Scientist: The starting design is an antibody Fv against a putative bacterial pterin-4-alpha-carbinolamine dehydratase.

Target: MPETLNPQQFNDLDNWDVDEKGQKISRSFKFKDFKEAWAFMSKCADYAEKMDHHPEWSNVYNKVEVTLTTHDAGGLTQKDLHLAQAMNSFSG

Starting design: VH: EVQLVESGGGLVQPGGSLRLSCAASGFSVKRYAIHWVRQAPGKGLEWVASILDDVGVDYYADSVKGRFTISADTSKNTAYLQMNSLRAEDTAVYYCARPKTLTPFRGGFAYWGQGTLVTVSS VL: DIQMTQSPSSLSASVGDRVTITCRASQSIGNHLAWYQQKPGKAPKLLIYSASTLQSGVPSRFSGSRSGTDFTLTISSLQPEDFATYYCQQSTILGLTFGEGTKVEIK

Predicted complex (target, then binder):
């Protein structure tokens, strides 16, 4: 089981919000259209499967809402940090 | 004090196998990524493979996919590079390295071992 | 796939000269670039990370900068111990790429 991380260890992660309890991180992504949002989600899905770590997320048209947490750890881990940074990379 | 020590290099024939070791001290190989970087004689640096045990991922350069396997043994605090189906172009000094921070894609490799020479020749 | 074009491949300069080495990324990598110094028979040594942040213990004559996808390593006043080969390195989710290196020779 990965070691939990405290909120300060996410300070270098751009554009993600850490919740009040330090147990979840979230970000909203916005794209030109649905096709671009879906391409982003497809890249993220492939990477999440490689990591065996999956987001809580939703999509409405060009907007993707993402929340990351490690349920088994009861908080944030390096899996959340790594997946969040990967999503930033795919969005840009 | 963070240290990395490579071992296991040597002379091997094409098609042969070697296993390199990267013994770490001063940090856990479970927590920090371990990278293998090689340098052929007179040439530049080439990334080979990476592992981050806590995240459960590993990565390979296209030139070694299917032939090399990176792994970690956290009880021994050691990373390994199993090299199979070796070719002449795999001849290089192999370094293991650790990044400065836990945050992916930030910082450089702050810690390097001394390197171990692999020579693939008939 | 991100290419790192490093220039020049080699240069000669006198002690005290200002030396500039460049790397160009084929696409945006943000500040995810590091610079290394390597002397013959030794492992690379980290000089600069995050494009412009000086690694602890590295002399202040070394500096890094970024303009878009162009990255520069500057040695403000070349010293005899700076004779070495320099590499840039980017890292992304898909892998890592080093520049081909710049050999700096002291006249």
């Amino acid at each position: 089981m990965p070691e939990t991380l405290n909120p300060q260890q996410f300070n270098d992660l751009d554009n993600w919000d850490v919740d009040e309890k330090g147990q979840k991180i979230s970000r909203s992504f916005k794209f030109k259209d649905f096709k671009e949002a879906w391409a982003f989600m497809s890249k993220c899905a492939d990477y999440a499967e490689k990591m065996d770590h999956h987001p809580e997320w939703s999509n409405v048209y060009n907007k993707v809402e993402v929340t990351l947490t490690t349920h088994d750890a009861g908080g944030l881990t390096q899996k959340d940090l790594h997946l969040a940074q990967a999503m930033n990379s795919f969005s840009g | 004090e963070v240290q990395l020590v490579e071992s296991g290099g040597g002379l091997v024939q094409p098609g042969g196998s070697l296993r390199l070791s990267c013994a770490a001290s001063g940090f856990s190989v479970k927590r920090y990524a371990i990278h293998w970087v090689r340098q052929a004689p007179g040439k530049g640096l080439e990334w080979v493979a990476s592992i981050l045990d806590d995240v459960g991922v590993d990565y390979y350069a296209d030139s070694v996919k299917g032939r090399f396997t990176i792994s970690a043994d956290t009880s021994k605090n050691t990373a390994y590079l199993q090299m199979n189906s070796l070719r002449a172009e795999d001849t290089a000094v192999y370094y293991c390295a650790r990044p400065k921070t836990l945050t992916p894609f930030r910082g450089g490799f702050a810690y390097w071992g001394q390197g171990t020479l692999v020579t693939v020749s008939s | 796939d991100i290419q790192m074009t490093q220039s020049p491949s080699s240069l000669s300069a006198s002690v005290g000269d200002r030396v500039t080495i460049t790397c160009r990324a084929s696409q945006s990598i943000g500040n995810h670039l590091a610079w290394y110094q390597q002397k013959p028979g030794k492992a690379p040594k980290l000089l600069i990370y995050s494009a412009s942040t000086l690694q602890s213990g590295v002399p202040s004559r070394f500096s890094g900068s970024r303009s878009g996808t162009d990255f520069t390593l500057t040695i403000s006043s070349l010293q005899p111990e700076d004779f070495a080969t320099y590499y840039c390195q980017q890292s992304t989710i898909l892998g890592l790429t080093f520049g081909e290196g710049t050999k700096v020779e002291i006249k």

How does it sit?

Colleague: Mostly against helices. In CDR-H2, heavy Val55, Val57 and Tyr59 cover target Tyr47, Lys50, Met51 and His82. CDR-H3 lies along target Gln78, Leu81 and Gln85, light Ile93 rests against target Tyr47, Ala86 and Phe90, and heavy Arg31 forms a salt bridge with target Glu3.

All structures and binding effects here are computed, not measured. Binder residues are marked heavy or light and numbered sequentially along each chain.

Scientist: Which direction does binding move with heavy Thr103Tyr, Pro104Ile and Phe105Leu, plus light Leu94Tyr?

Colleague: Upward, in the prediction. Heavy Thr103 only grazes the target, whereas tyrosine hydrogen-bonds to the target's Gln9 backbone and lies against Asp12, Leu13, Leu81 and Gln85. Heavy Ile104 keeps target His82, heavy Leu105 keeps Gln85, and light Tyr94 gains Phe90. The rings plausibly fill empty space, though no replacement can take sole credit. This variant becomes the template, the best design so far and the base for further replacements.

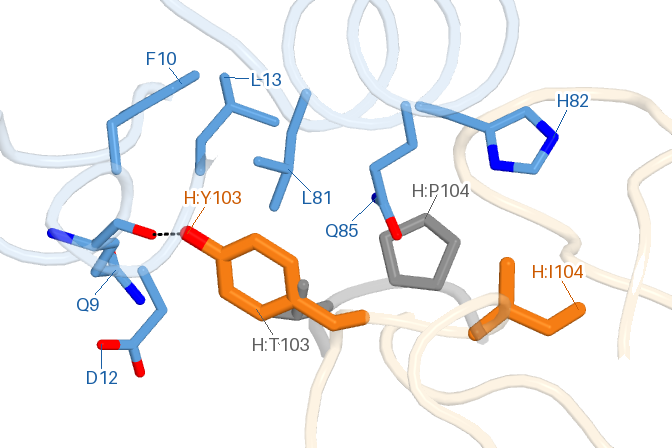
Heavy Thr103Tyr and Pro104Ile near target Gln9, His82 and Gln85, with old side chains gray, new ones orange and target residues blue. Each close-up shows one of several predicted models, with close polar atoms joined by dashes; a bond that most other predictions lack is treated as absent in the text.

Scientist: How would heavy Val57His change the interaction?

Colleague: It would weaken it, as modelled. Histidine keeps valine's contacts with target Lys50 and Met51 and adds Tyr47, but heavy Asp58 loses its backbone hydrogen bond to Lys50. The larger ring may nudge CDR-H2 out of place.

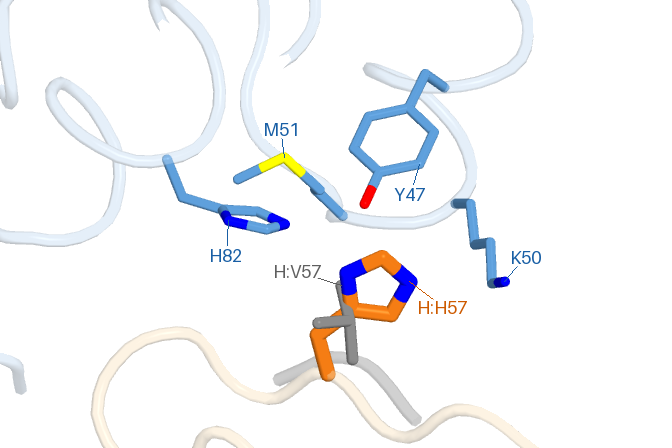
Heavy Val57His beside target Tyr47, Lys50 and Met51.

Scientist: Suppose heavy Gly107Ile were present. Would this become a poorer binder?

Colleague: No, a better one by prediction, so it joins the template. Neither residue makes lasting target contact, but heavy Leu102 now reaches target Leu5. Replacing flexible glycine may steady CDR-H3.

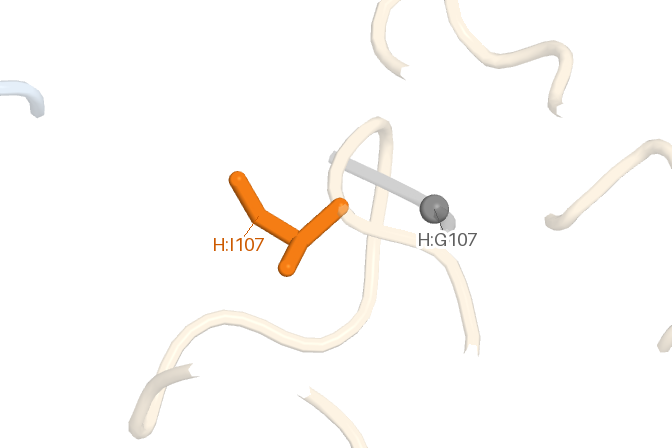
Heavy Gly107Ile, with no target residue close enough to draw.

Scientist: Do heavy Arg31Thr and Val55His compromise binding relative to the template?

Colleague: Yes, predicted binding suffers badly. Threonine gives up the salt bridge to target Glu3 and the backbone hydrogen bond to Gln78. Histidine keeps target Met51 but trades Gln78 and His82 for Asp52. Either replacement could be responsible.

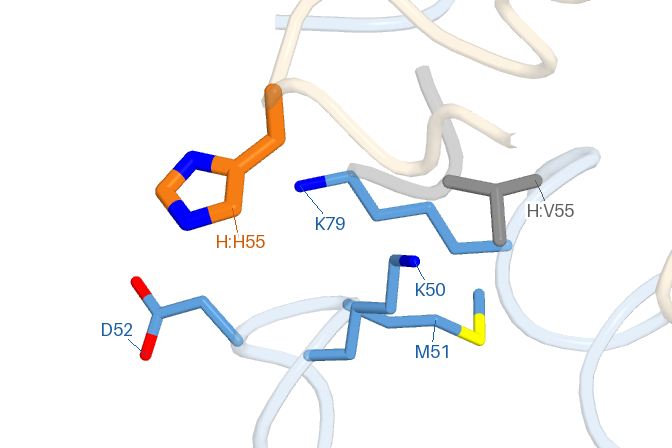
Heavy Val55His near target Met51 and Asp52, with the old binder laid onto the new pose.

Scientist: What do heavy Tyr103Thr and light Tyr94Leu do to affinity?

Colleague: They lower computed affinity sharply. Light Leu94 still touches target Phe90, but heavy Thr103 holds only target Gln85, losing tyrosine's broad packing and its hydrogen bonds to the Gln9 and Leu13 backbone. That suggests the heavy replacement costs more.

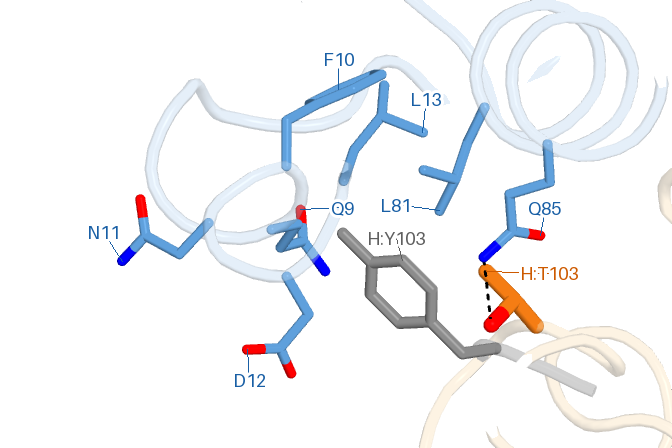
Heavy Tyr103Thr beside target Gln9, Leu13 and Gln85.

Scientist: Which way does binding move with heavy Arg31Leu, Tyr103Thr and Ile107Gly, plus light Tyr94Leu?

Colleague: Far downward, as predicted. Heavy Leu31 cannot form the salt bridge to target Glu3, light Leu94 leaves target Phe90, and heavy Gly107 remains out of contact. Heavy Thr103 bonds to target Asp12 and Gln85 but loses Gln9 and Leu13. Three replacements undo parts of earlier gains, so this says little about heavy Leu31 itself.

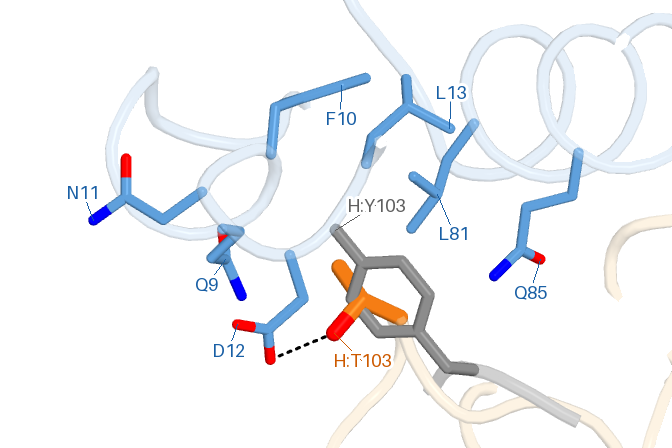
Heavy Tyr103Thr near target Asp12, Leu81 and Gln85.

Scientist: How would heavy Arg106Gly change the interaction?

Colleague: It is expected to strengthen it, and the template takes it on. Arginine bonds to the target's Asp12 backbone and pairs with Asp14, while glycine makes no stable contact, so the contacts don't explain the gain. Perhaps immobilizing and desolvating arginine costs more than those bonds return.

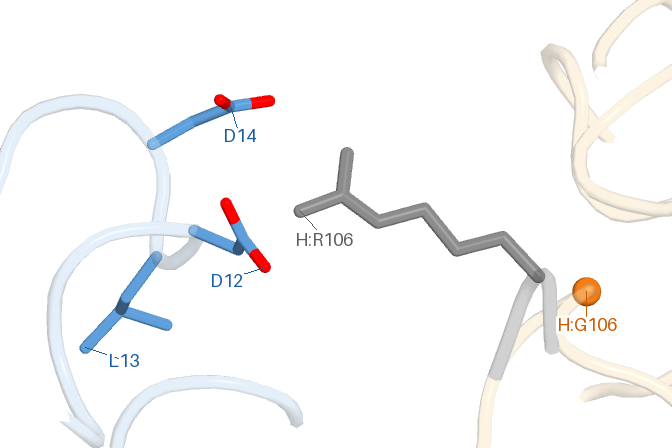
Heavy Arg106Gly beside target Asp12, Leu13 and Asp14.

Scientist: Suppose heavy Asp54Tyr and Tyr103Gly were present. Would the binder be poorer?

Colleague: Yes, much poorer in the model. Heavy Tyr54 keeps target Pro2 and Gln78 and adds Thr77 and Lys79. Heavy Gly103, however, merely brushes the target. Losing that ring's packing and hydrogen bonds probably outweighs anything added in CDR-H2.

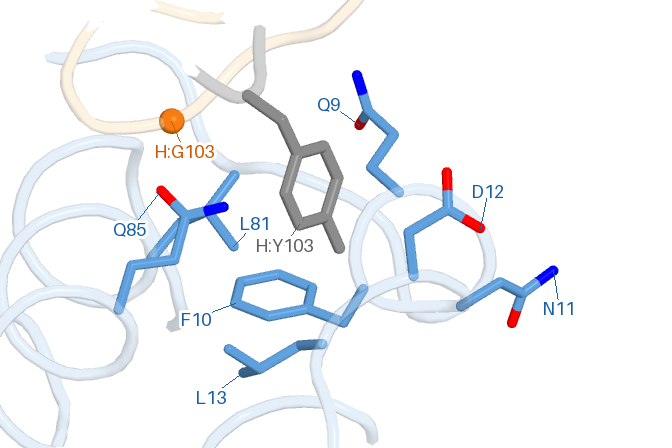
Heavy Tyr103Gly near target Gln9, Leu13 and Leu81.

Scientist: Does light Ile93Thr compromise binding?

Colleague: Yes, it is predicted to. In CDR-L3, threonine still meets target Tyr47, Ala86 and Phe90, but loses His82 and the backbone hydrogen bond to Tyr47. A smaller, polar side chain seems less suited to this largely hydrophobic patch.

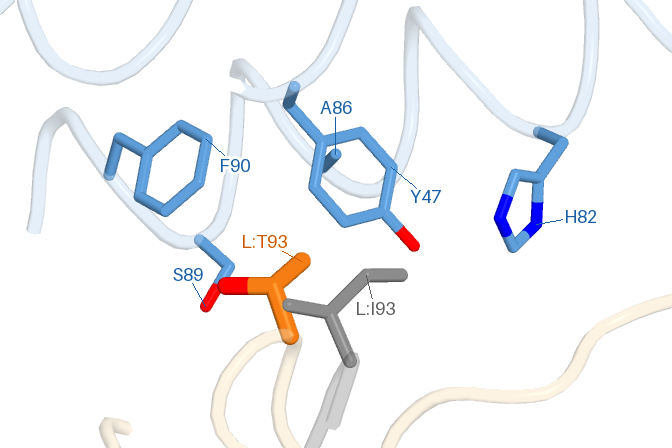
Light Ile93Thr among target Tyr47, His82, Ala86 and Phe90.

Scientist: What does light Ile93Tyr do to affinity?

Colleague: It greatly lowers predicted affinity. Tyrosine touches target Tyr47 and Phe90 but loses His82, Ala86 and the backbone hydrogen bond. With threonine also falling short, the site appears to want isoleucine's size as well as its nonpolar character.

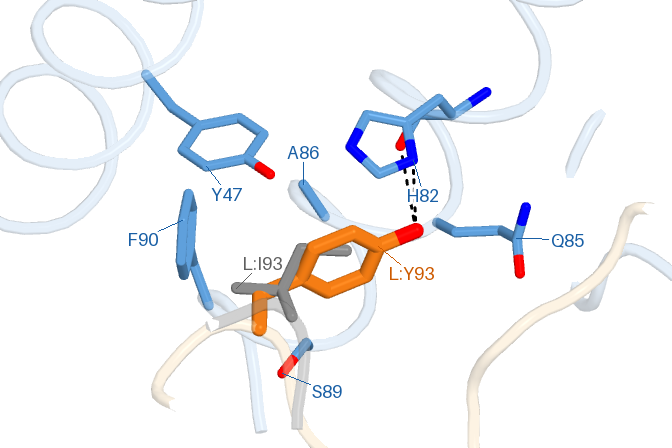
Light Ile93Tyr among target Tyr47, Ala86 and Phe90.

Scientist: Which direction does binding move with heavy Gly56Thr, Tyr59Gln and Ile104Gly, plus light Tyr94Ile?

Colleague: Steeply downward, by computation. The variant cannot be placed reliably, so its contacts are unknown. In the template, heavy Gly56 skims target Lys50, heavy Tyr59 holds Tyr47 and Lys50, heavy Ile104 covers His82, and light Tyr94 meets Tyr47 and Phe90. Removing several supports together may be too much.

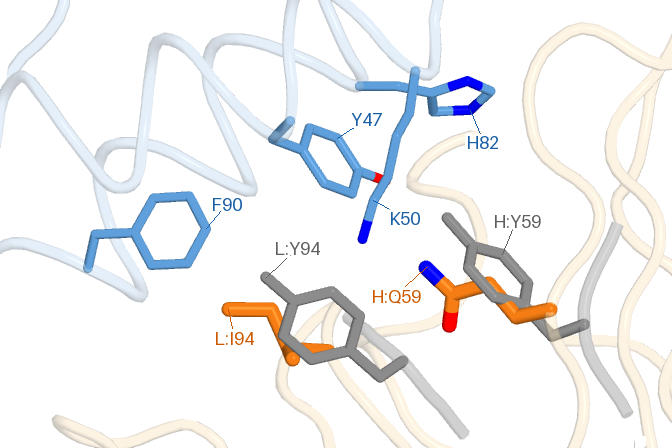
Light Tyr94Ile and heavy Tyr59Gln near target Tyr47, Lys50 and Phe90.

Scientist: How would heavy Arg31Leu and Phe109Leu change the interaction?

Colleague: They would strengthen it, as modelled, and both enter the template. Heavy Leu31 swaps the salt bridge with target Glu3 for packing and keeps its backbone bond to Gln78. Heavy Lys30 and Asp54 gain hydrogen bonds to the target backbone at Met1 and Glu3, respectively. A closer fit at that terminus may help, but heavy Leu109, out of contact like the phenylalanine, could contribute indirectly.

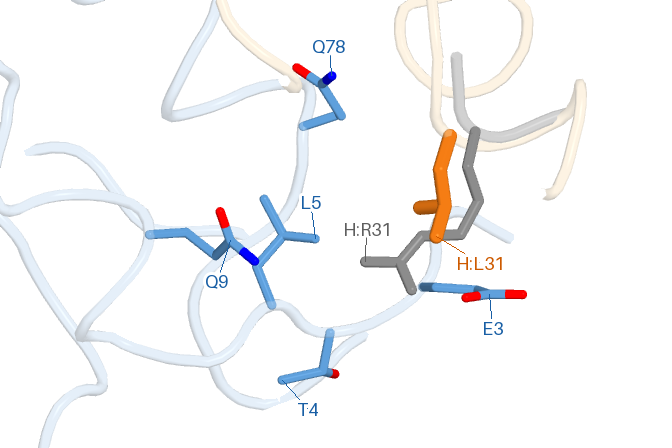
Heavy Arg31Leu beside target Glu3, Leu5 and Gln78.

Scientist: Suppose heavy Lys30Ser, Leu31Glu, Val57Leu and Tyr103Leu were present. Would it bind more poorly?

Colleague: Yes, far more poorly, in the prediction. Heavy Ser30 loses target Met1 and Glu3, and heavy Glu31 also leaves Glu3, possibly through charge repulsion. Heavy Leu57 adds target Tyr47. Heavy Leu103 retains some packing but has no hydroxyl to bond with the target backbone. These effects cannot be separated.

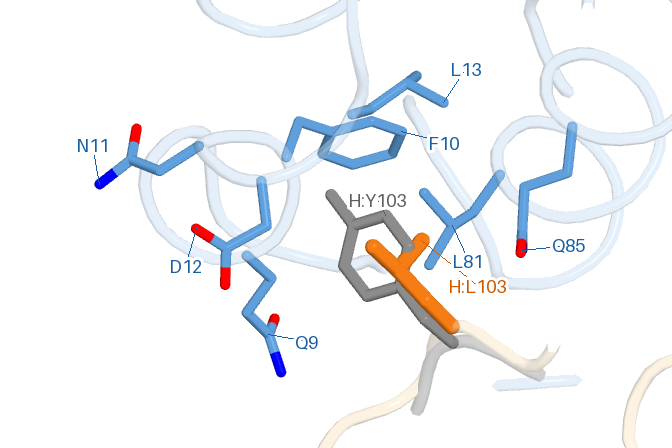
Heavy Tyr103Leu near target Asp12, Leu81 and Gln85.

Scientist: Does heavy Leu31Ser compromise binding relative to the template?

Colleague: Yes, computed binding falls. Serine keeps the backbone bond to target Gln78 but no longer rests against Glu3, and heavy Lys30 and Asp54 lose that residue too. Leucine's bulk seems to help organize this corner.

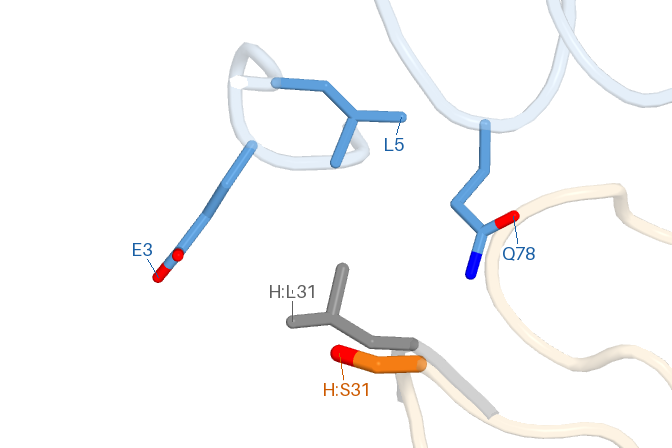
Heavy Leu31Ser beside target Glu3, Leu5 and Gln78.

Scientist: What do heavy Leu31Ala, Leu52Phe, Tyr103Trp and Leu105Ile do to affinity?

Colleague: They lower expected affinity by a wide margin. Heavy Phe52 and Ile105 retain target His82 and Gln85, respectively, but heavy Ala31 loses target Glu3. Heavy Trp103 covers much of tyrosine's patch without its hydrogen bonds, hinting that aromatic bulk alone is insufficient.

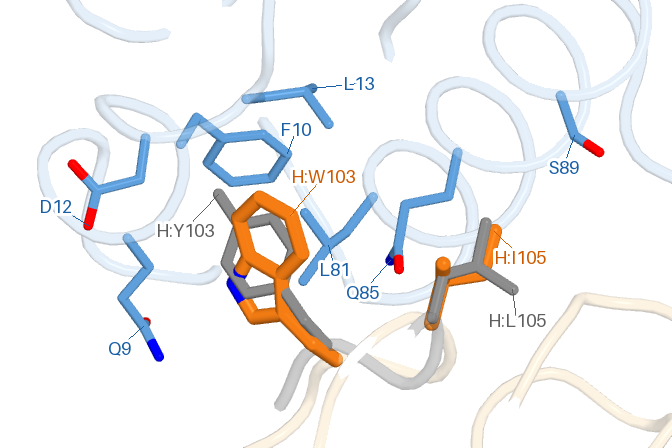
Heavy Tyr103Trp and Leu105Ile near target Asp12, Leu13 and Gln85.

Scientist: Which way does binding move with heavy Leu52Pro?

Colleague: Sharply downward, as modelled. Leucine lies against target His82, which proline scarcely reaches. Heavy Asp53 gains a hydrogen bond there, but contacts with target Met1, Pro2 and Glu3 are lost. Proline's constrained backbone may distort CDR-H2.

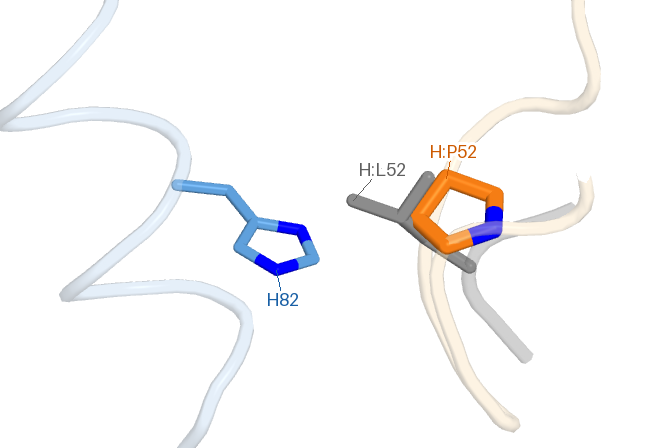
Heavy Leu52Pro beside target His82.

Scientist: Which design comes out best overall?

Colleague: The template carrying heavy Arg31Leu, Thr103Tyr, Pro104Ile, Phe105Leu, Arg106Gly, Gly107Ile and Phe109Leu, with light Leu94Tyr. It is predicted to bind far better than the start, with a confidently modelled interface.

Final design: VH: EVQLVESGGGLVQPGGSLRLSCAASGFSVKLYAIHWVRQAPGKGLEWVASILDDVGVDYYADSVKGRFTISADTSKNTAYLQMNSLRAEDTAVYYCARPKTLYILGIGLAYWGQGTLVTVSS VL: DIQMTQSPSSLSASVGDRVTITCRASQSIGNHLAWYQQKPGKAPKLLIYSASTLQSGVPSRFSGSRSGTDFTLTISSLQPEDFATYYCQQSTIYGLTFGEGTKVEIK

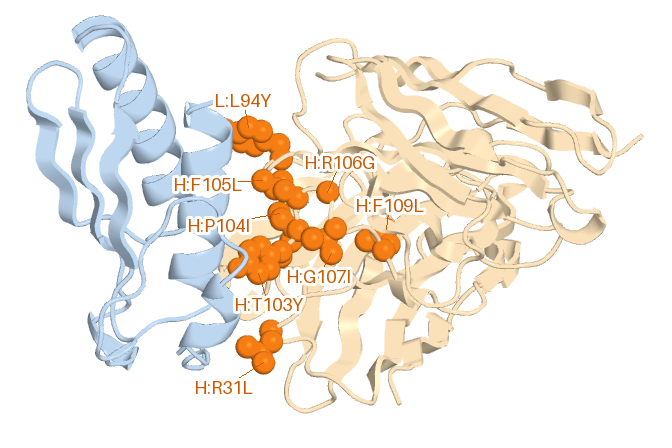
The whole final complex, target pale blue and binder pale orange, with side chains that differ from the start as orange spheres.

Scientist: So what does this target want from a binder?

Colleague: The predictions favor tyrosine at heavy 103, packing against target Leu81 and Gln85 while bonding to the backbone of Gln9, Asp12 and Leu13. Every variant replacing it fares much worse, though always alongside other replacements. They also favor well-fitted aliphatic side chains: light Ile93 by target Tyr47 and Phe90, heavy Leu52 on His82, heavy Val57 on Lys50 and Met51, and heavy Leu31 on Glu3. Heavy Val55, Tyr59 and Ile104 and light Tyr94 add packing, with less direct evidence. Away from target contact, CDR-H3 does better with heavy Gly106 and Ile107.

Salt bridges appear dispensable. The predictions argue against rings at heavy 57 or light 93, small polar residues at heavy 31 or light 93, and proline at heavy 52.